The starting design is a 122-residue nanobody that sits against the helices and adjoining loops of a Yippee domain-containing protein from the Fusarium fujikuroi species complex. All structures and binding effects described here are computed, not measured.

Target sequence: MCSIVTINFYCKRCGTYLGNTVEDRKCAAARLGGRNYHRRGPERRTETYRLKWTDCDDCQYEYSVYCDAIRSGISYPIPNPPFN

Starting nanobody: QVQLQESGGGSVQPGGSLTLSCAASGYTDDIYLDGWFRQAPGKENEGVAAILSGNGDATYADSVKGRFTISRDNAKDTVYLRMNSLKPEDTAIYYCASIDFDSGSRPPKTYWGQGTQVTVSS

Predicted complex (target, then binder):
């Protein structure tokens, strides 16, 4: 069975949708070049992949907030170290 | 679990130099924001410098830019803070910290060292 597969990408850290790609996955009959290949058209399927936060705009923005705090010399959002 | 050990603190005269080291162990994720924070008597904790372990991006507090340099030895899992042109206002306890942005925790888990004293006085 031949398939058109939509692969959806989500951020591994925050779950935000990051887009998709579409793959045409050939079946054995299509690889062999048979005349009966795809009489009814391909099956449609969906798959999901999770990407690292460095590919996610929302997570990159959160990271930039930490960098801004460091540059400005403030502790927020970084918690204070424990004291004895 | 991540453990951090600072070294290199001490006393210097104004204009002097020190290099702090932060040896890390127990990393379980790929990308950490590793850095230095300091607290002087009667003041709030403030960021000094940080470096992202994945790509080496460095961020500096405006008050130390041009005088301090952060670097990382990936083979030793050790972060260095080279401090030049030290001033009395740099006197503080310096803490190494590691922020795990890869973790599932919200907010990200932050691991702290025990602190090392830096004193700059004439």
């Amino acid at each position: 069975m031949c398939s058109i597969v939509t692969i959806n990408f989500y951020c591994k850290r925050c779950g935000t949708y990051l887009g998709n790609t579409v793959e045409d996955r050939k079946c054995a009959a299509a690889r062999l070049g048979g005349r009966n290949y795809h009489r009814r058209g391909p099956e449609r399927r969906t798959e999901t992949y999770r990407l690292k936060w460095t590919d996610c705009d929302d997570c990159q923005y959160e990271y930039s907030v930490y960098c801004d705090a460091i540059r400005s010399g403030i502790s927020y959002p970084i918690p204070n170290p424990p004291f004895n | 679990q991540v453990q951090l050990q600072e070294s290199g603190g001490g006393s210097v005269q104004p204009g002097g130099s020190l290099t702090l080291s932060c040896a890390a162990s127990g990393y379980t994720d790929d990308i950490y924001l590793d850095g230095w924070f300091r607290q002087a008597p009667g003041k709030e904790n403030e960021g000094v410098a940080a470096i992202l372990s994945g790509n080496g991006d460095a961020t500096y507090a405006d008050s130390v830019k041009g005088r301090f340099t952060i670097s990382r030895d990936n083979a030793k899992d050790t972060v260095y803070l080279r401090m030049n042109s030290l001033k009395p206002e740099d006197t503080a306890i310096y803490y190494c910290a590691s922020i795990d942005f890869d973790s599932g925790s919200r907010p990200p888990k932050t691991y702290w060292g025990q602190g090392t004293q830096v004193t700059v006085s004439s």

Numbering is sequential along each chain and follows no antibody scheme. The nanobody's CDR loops meet target W53, Y63 and Y66, an aromatic patch bordered by R13 and K52. Its framework lies against target I70 and the loop from G73 to F83. Each mutant carries replacements in the nanobody and is compared with its parent, the best design up to that point.

The first mutant combines L52→V in CDR2 with R106→K in CDR3. L52 rests on target Y63, and R106 lies near the like-charged target R13. The mutant underperforms in silico and has no reliable pose. Valine may fall short of the tyrosine ring, while lysine keeps the positive charge.

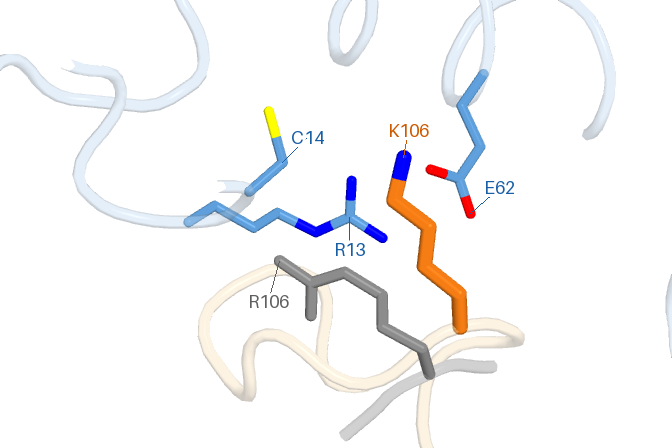
R106→K is shown near target R13, C14 and E62, with the old side chain gray, the new one orange and target residues blue. The close-ups each come from a single predicted structure, whose polar contacts are dashed; the text follows the consensus of the predictions, so the two can differ.

R106→K is next paired with F101→Y. In CDR3, F101 nestles among target W53, E62, Y63 and Y66 and makes a backbone hydrogen bond to R13. The pair is predicted to impair binding severely. No dependable pose emerges, but the added hydroxyl may be hard to fit into this aromatic site.

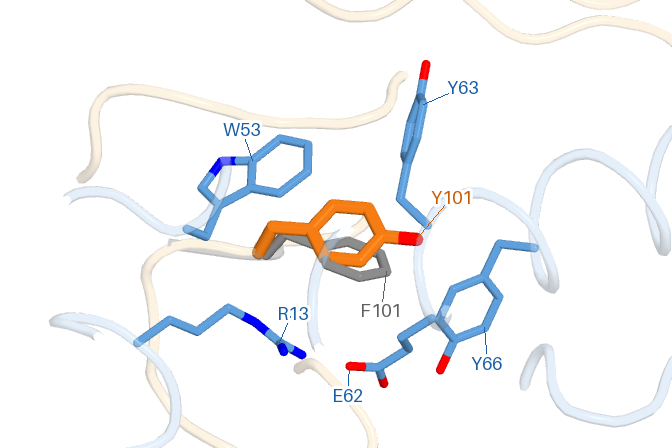
F101→Y is shown among target R13, W53, E62, Y63 and Y66.

L52→F enlarges the side chain against target Y63, and G104→S alters a CDR3 position with no steady target contact. This mutant underperforms in silico, and its placement is uncertain. A rigid ring may fit poorly in the space leucine occupies.

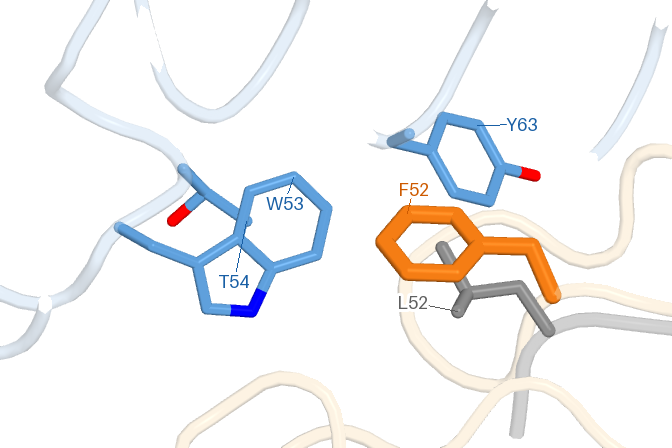
L52→F is shown beside target W53, T54 and Y63.

T59→Q changes a CDR2 residue lying on target C67 and I70, while I99→K changes a CDR3 residue against target Y66. Predicted binding is greatly impaired. The new contacts are unresolved, though putting a charge in place of a hydrophobic contact could be costly.

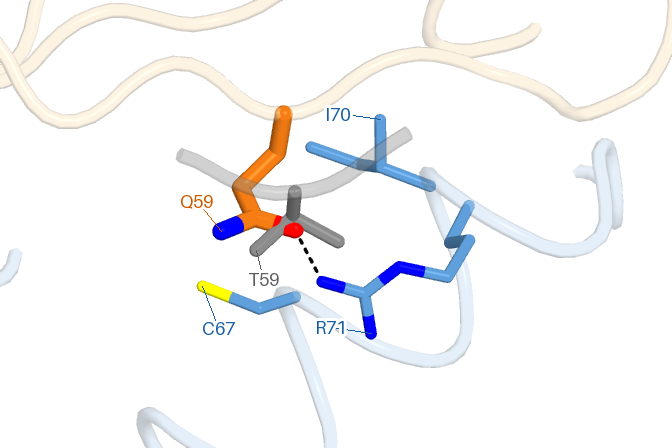
T59→Q is shown with target C67, I70 and R71.

T59→S trims that same contact with target C67 and I70, and R106→Q removes the charge near target R13. The parent outperforms this mutant in silico. The mutant's pose is unclear, but losing threonine's methyl group may outweigh any relief from repulsion.

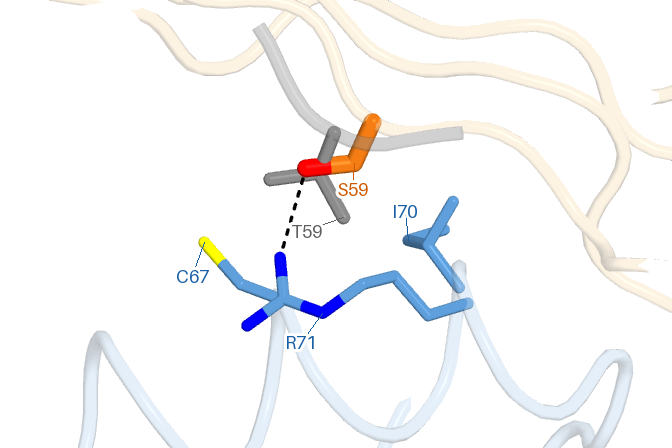
T59→S is shown with target C67, I70 and R71.

F101→Y, in the target's aromatic patch, is then combined with R106→T, near target R13. The mutant underperforms by a wide margin in silico and lacks a settled pose. The similar result with lysine at 106 casts suspicion on the shared tyrosine, although it is never tested alone.

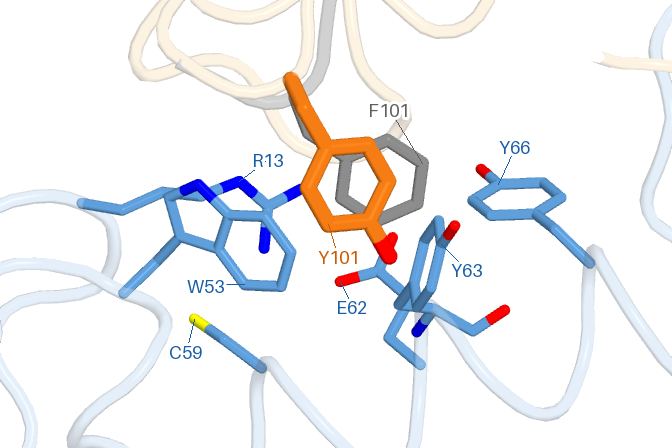
F101→Y is shown with target R13, W53, C59, E62, Y63 and Y66.

Another mutant joins F101→Y to I31→L, which reshapes a CDR1 residue that, like F101, touches target W53. A large loss of binding is predicted, with no trustworthy geometry. Both replacements are conservative, so the surface around W53 appears sensitive to small differences.

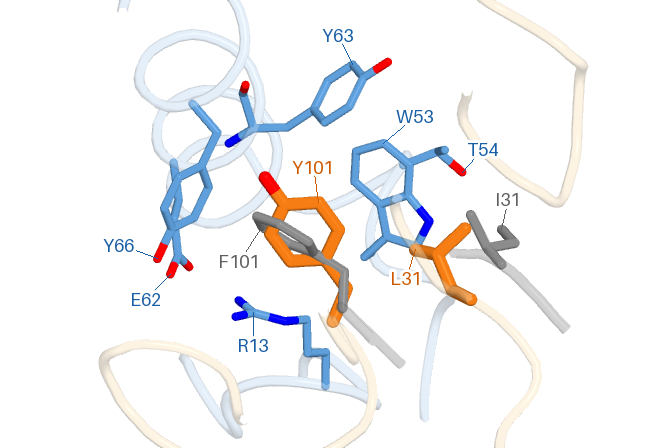
F101→Y and I31→L are shown around target W53, T54, Y63 and Y66.

L52→I shifts a side-chain branch next to target Y63, and D102→W puts a large ring where CDR3 only grazes target W53. Together they are predicted to impair binding. Without a clear pose, the altered branching, added bulk and lost negative charge all remain possible causes.

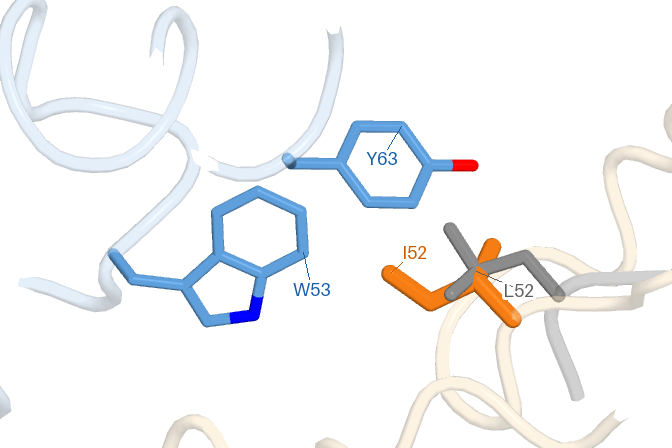
L52→I is shown beside target W53 and Y63.

In CDR1, D30→L removes a salt-bridge partner of target K52, and L33→Y enlarges a residue resting on target Y63. The mutant underperforms in silico and cannot be placed reliably. Either the missing charge pair or crowding at the helix could account for this.

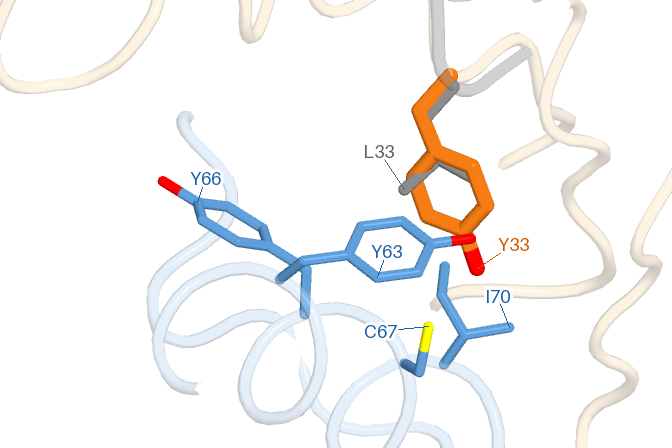
L33→Y is shown with target Y63, Y66, C67 and I70.

T59→M lengthens the side chain on target C67 and I70, while F101→L removes the ring from the target's aromatic patch. These replacements are predicted to impair binding sharply. The pose is undetermined, but leucine plausibly fills the patch less completely than phenylalanine.

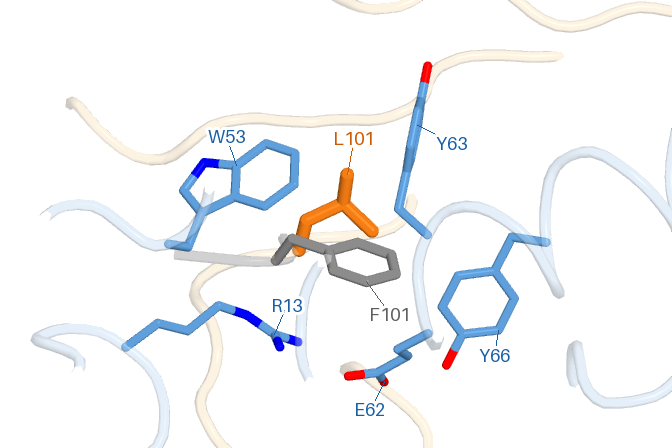
F101→L is shown among target R13, W53, E62, Y63 and Y66.

L33→V and F101→N each shrink a residue that touches target Y63. In silico, the mutant falls far below the parent and adopts no convincing pose. A loss of hydrophobic surface against the target's rings is a likely reason.

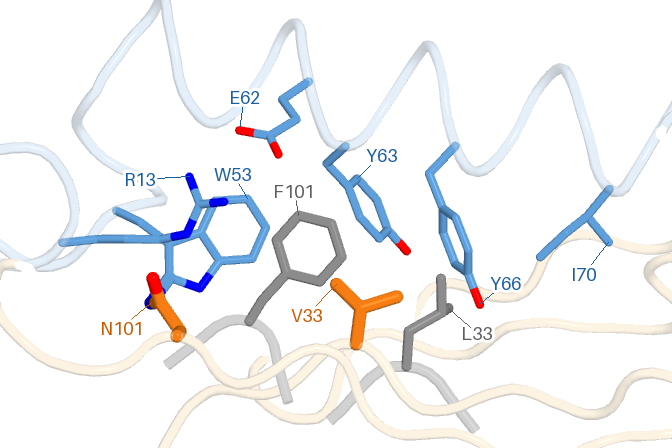
F101→N and L33→V are shown with target W53, Y63, Y66 and I70.

F101→Q puts an amide at the aromatic contact, and R106→E reverses the charge near target R13. This combination strongly underperforms in silico. Its contacts are uncertain, but any attraction to R13 seems too small to make up for the lost ring.

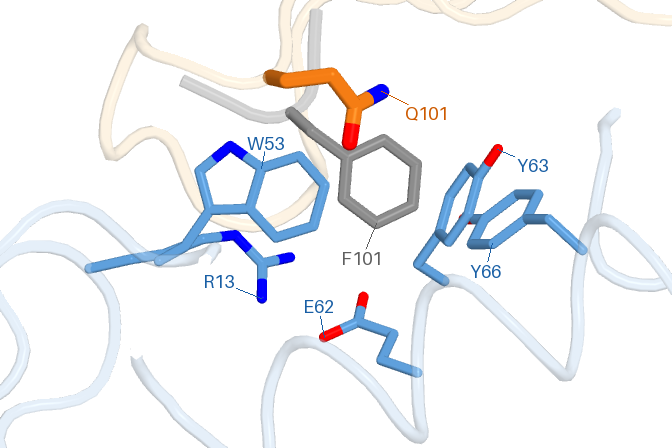
F101→Q is laid onto the parent's pose, beside target R13, W53, E62, Y63 and Y66.

I31→D introduces an acid where isoleucine leans on target W53, and G104→S adds a side chain where glycine makes no steady contact. The mutant outperforms the starting design in silico and becomes the parent. D31 forms a salt bridge with target K52 and a hydrogen bond to W53, while S104 brushes target R13. Nanobody D30 gives up its bridge to K52 as D102 gains one, and F101 now also presses against R13. Aspartate plausibly suits a spot where a lysine adjoins a hydrogen-bond donor, though its effect cannot be separated from that of the serine.

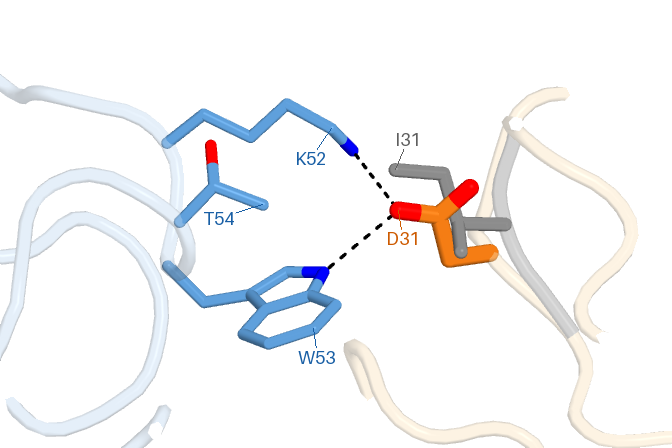
I31→D is shown with target K52, W53 and T54.

On this parent, S103→V and T110→G alter CDR3 residues in marginal contact with target R13 and P79, respectively. They are predicted to improve binding, and both are carried forward. V103 still only skims R13, and G110 lightly touches target I78. Elsewhere, nanobody L33 gains contact with target Y76, and F37 moves from target I78 to S75 and Y76, while nanobody N45 and Y95 lose target P81. The replaced residues' own contacts do not explain the gain, which may come from a resettling against the target's loop.

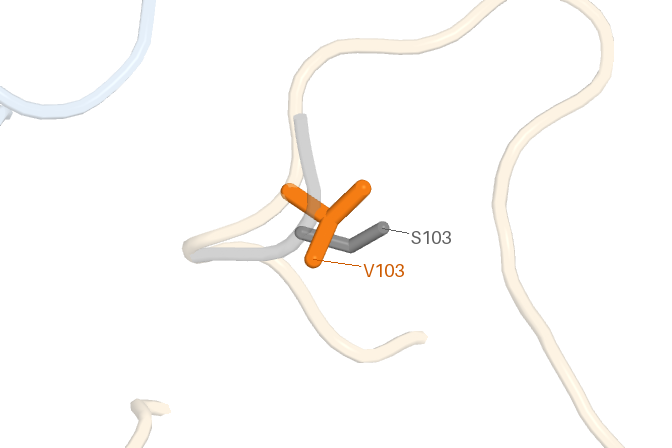
S103→V is shown with no target residue close enough to be drawn.

F101→L is now paired with D102→N. In the parent, F101 contacts target R13, W53, E62, Y63 and Y66, and D102 bridges to target K52. The mutant underperforms in silico. L101 keeps the backbone hydrogen bond and still reaches W53 and Y66, but no longer packs against R13, E62 or Y63. N102 loses the salt bridge and merely grazes R13. Nanobody L33 also parts from target Y76, and D57 loses a hydrogen bond to target Y63. Reduced packing and the lost charge probably both contribute.

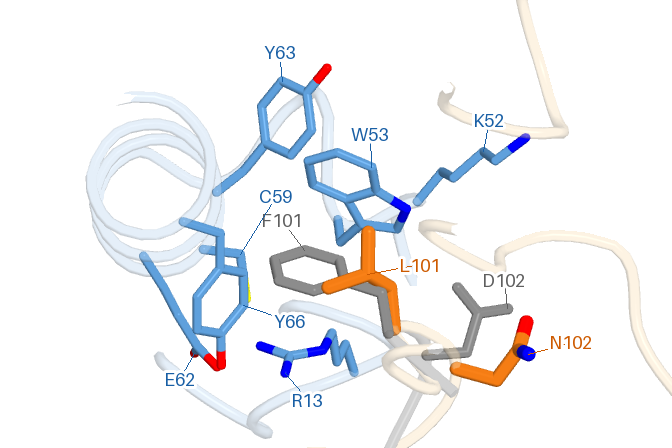
F101→L and D102→N are shown with target R13, K52, W53, Y63 and Y66.

D57→Y replaces the CDR2 residue that hydrogen-bonds to target Y63, and F101→T puts a small polar side chain at the aromatic patch. Binding is predicted to be severely impaired. No reliable pose is available, but both replacements could remove support from Y63.

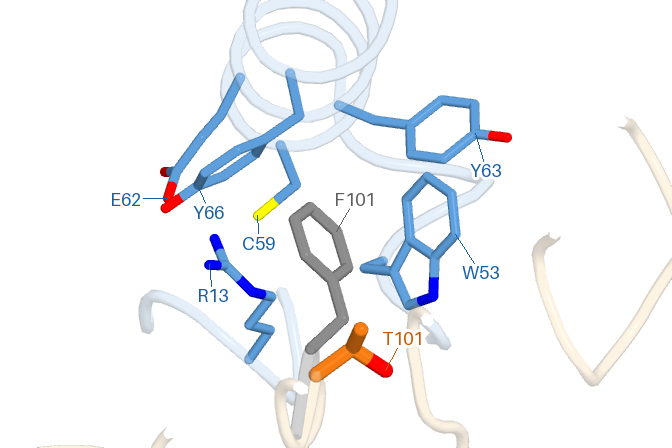
F101→T is laid onto the parent's pose, among target R13, W53, E62, Y63 and Y66.

F101→L, at the aromatic patch, is also combined with V103→E, at a position just within reach of target R13. This mutant underperforms heavily in silico. L101 retains its backbone hydrogen bond but packs only against target W53, and E103 forms no salt bridge with R13. Nanobody D31, F37 and D102 gain packing with target W53, I78 and K12, respectively. However, L33 and F37 lose target Y76 and S75, and framework G47 loses its backbone hydrogen bond with target G73. The added contacts apparently cannot offset an underfilled patch and a looser hold on the loop.

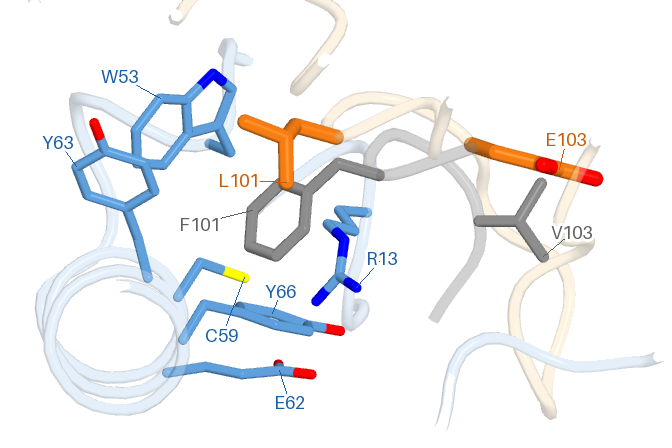
F101→L and V103→E are shown with target R13, W53, E62, Y63 and Y66.

The best design overall carries I31→D, S103→V, G104→S and T110→G. It far outperforms the starting design in silico, and its interface is predicted with moderate confidence.

Final nanobody: QVQLQESGGGSVQPGGSLTLSCAASGYTDDDYLDGWFRQAPGKENEGVAAILSGNGDATYADSVKGRFTISRDNAKDTVYLRMNSLKPEDTAIYYCASIDFDVSSRPPKGYWGQGTQVTVSS

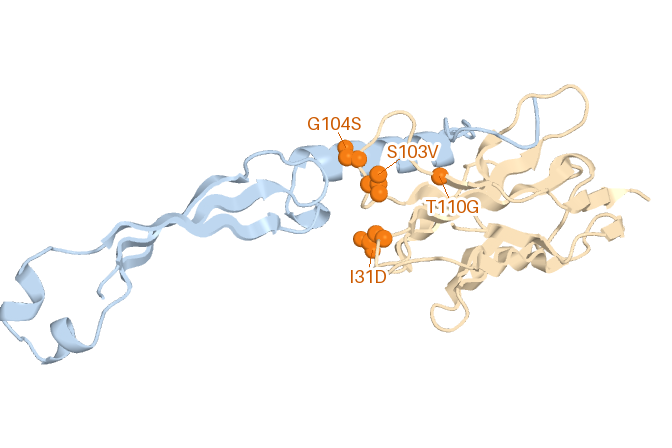
The whole final complex is shown with the target pale blue, the nanobody pale orange and side chains that differ from the start as orange spheres.

The predictions favor a binder with phenylalanine at 101, set among target R13, W53, E62, Y63 and Y66. Around it, they favor keeping aliphatic L33, L52 and I99 against the target's aromatic rings, T59 against target C67 and I70, and D57 as a hydrogen-bond partner for target Y63. At the edge of the patch, aspartates at 31 and 102 pair with target K52. Valine at 103, serine at 104 and glycine at 110 belong to the favored CDR3, although none is tested alone. Framework F37, N45, G47, Y95 and W112 hold the target's C-terminal loop through packing and hydrogen bonds.

The change most clearly disfavored is replacing F101, since every mutant with tyrosine, leucine, asparagine, glutamine or threonine there underperforms in silico. Reshaping positions 33, 52 or 59, or placing a charge at 99, also accompanies weaker predicted binding, and no replacement of R106 appears in an improved mutant. Because all replacements come in pairs, these preferences for individual positions remain inferences.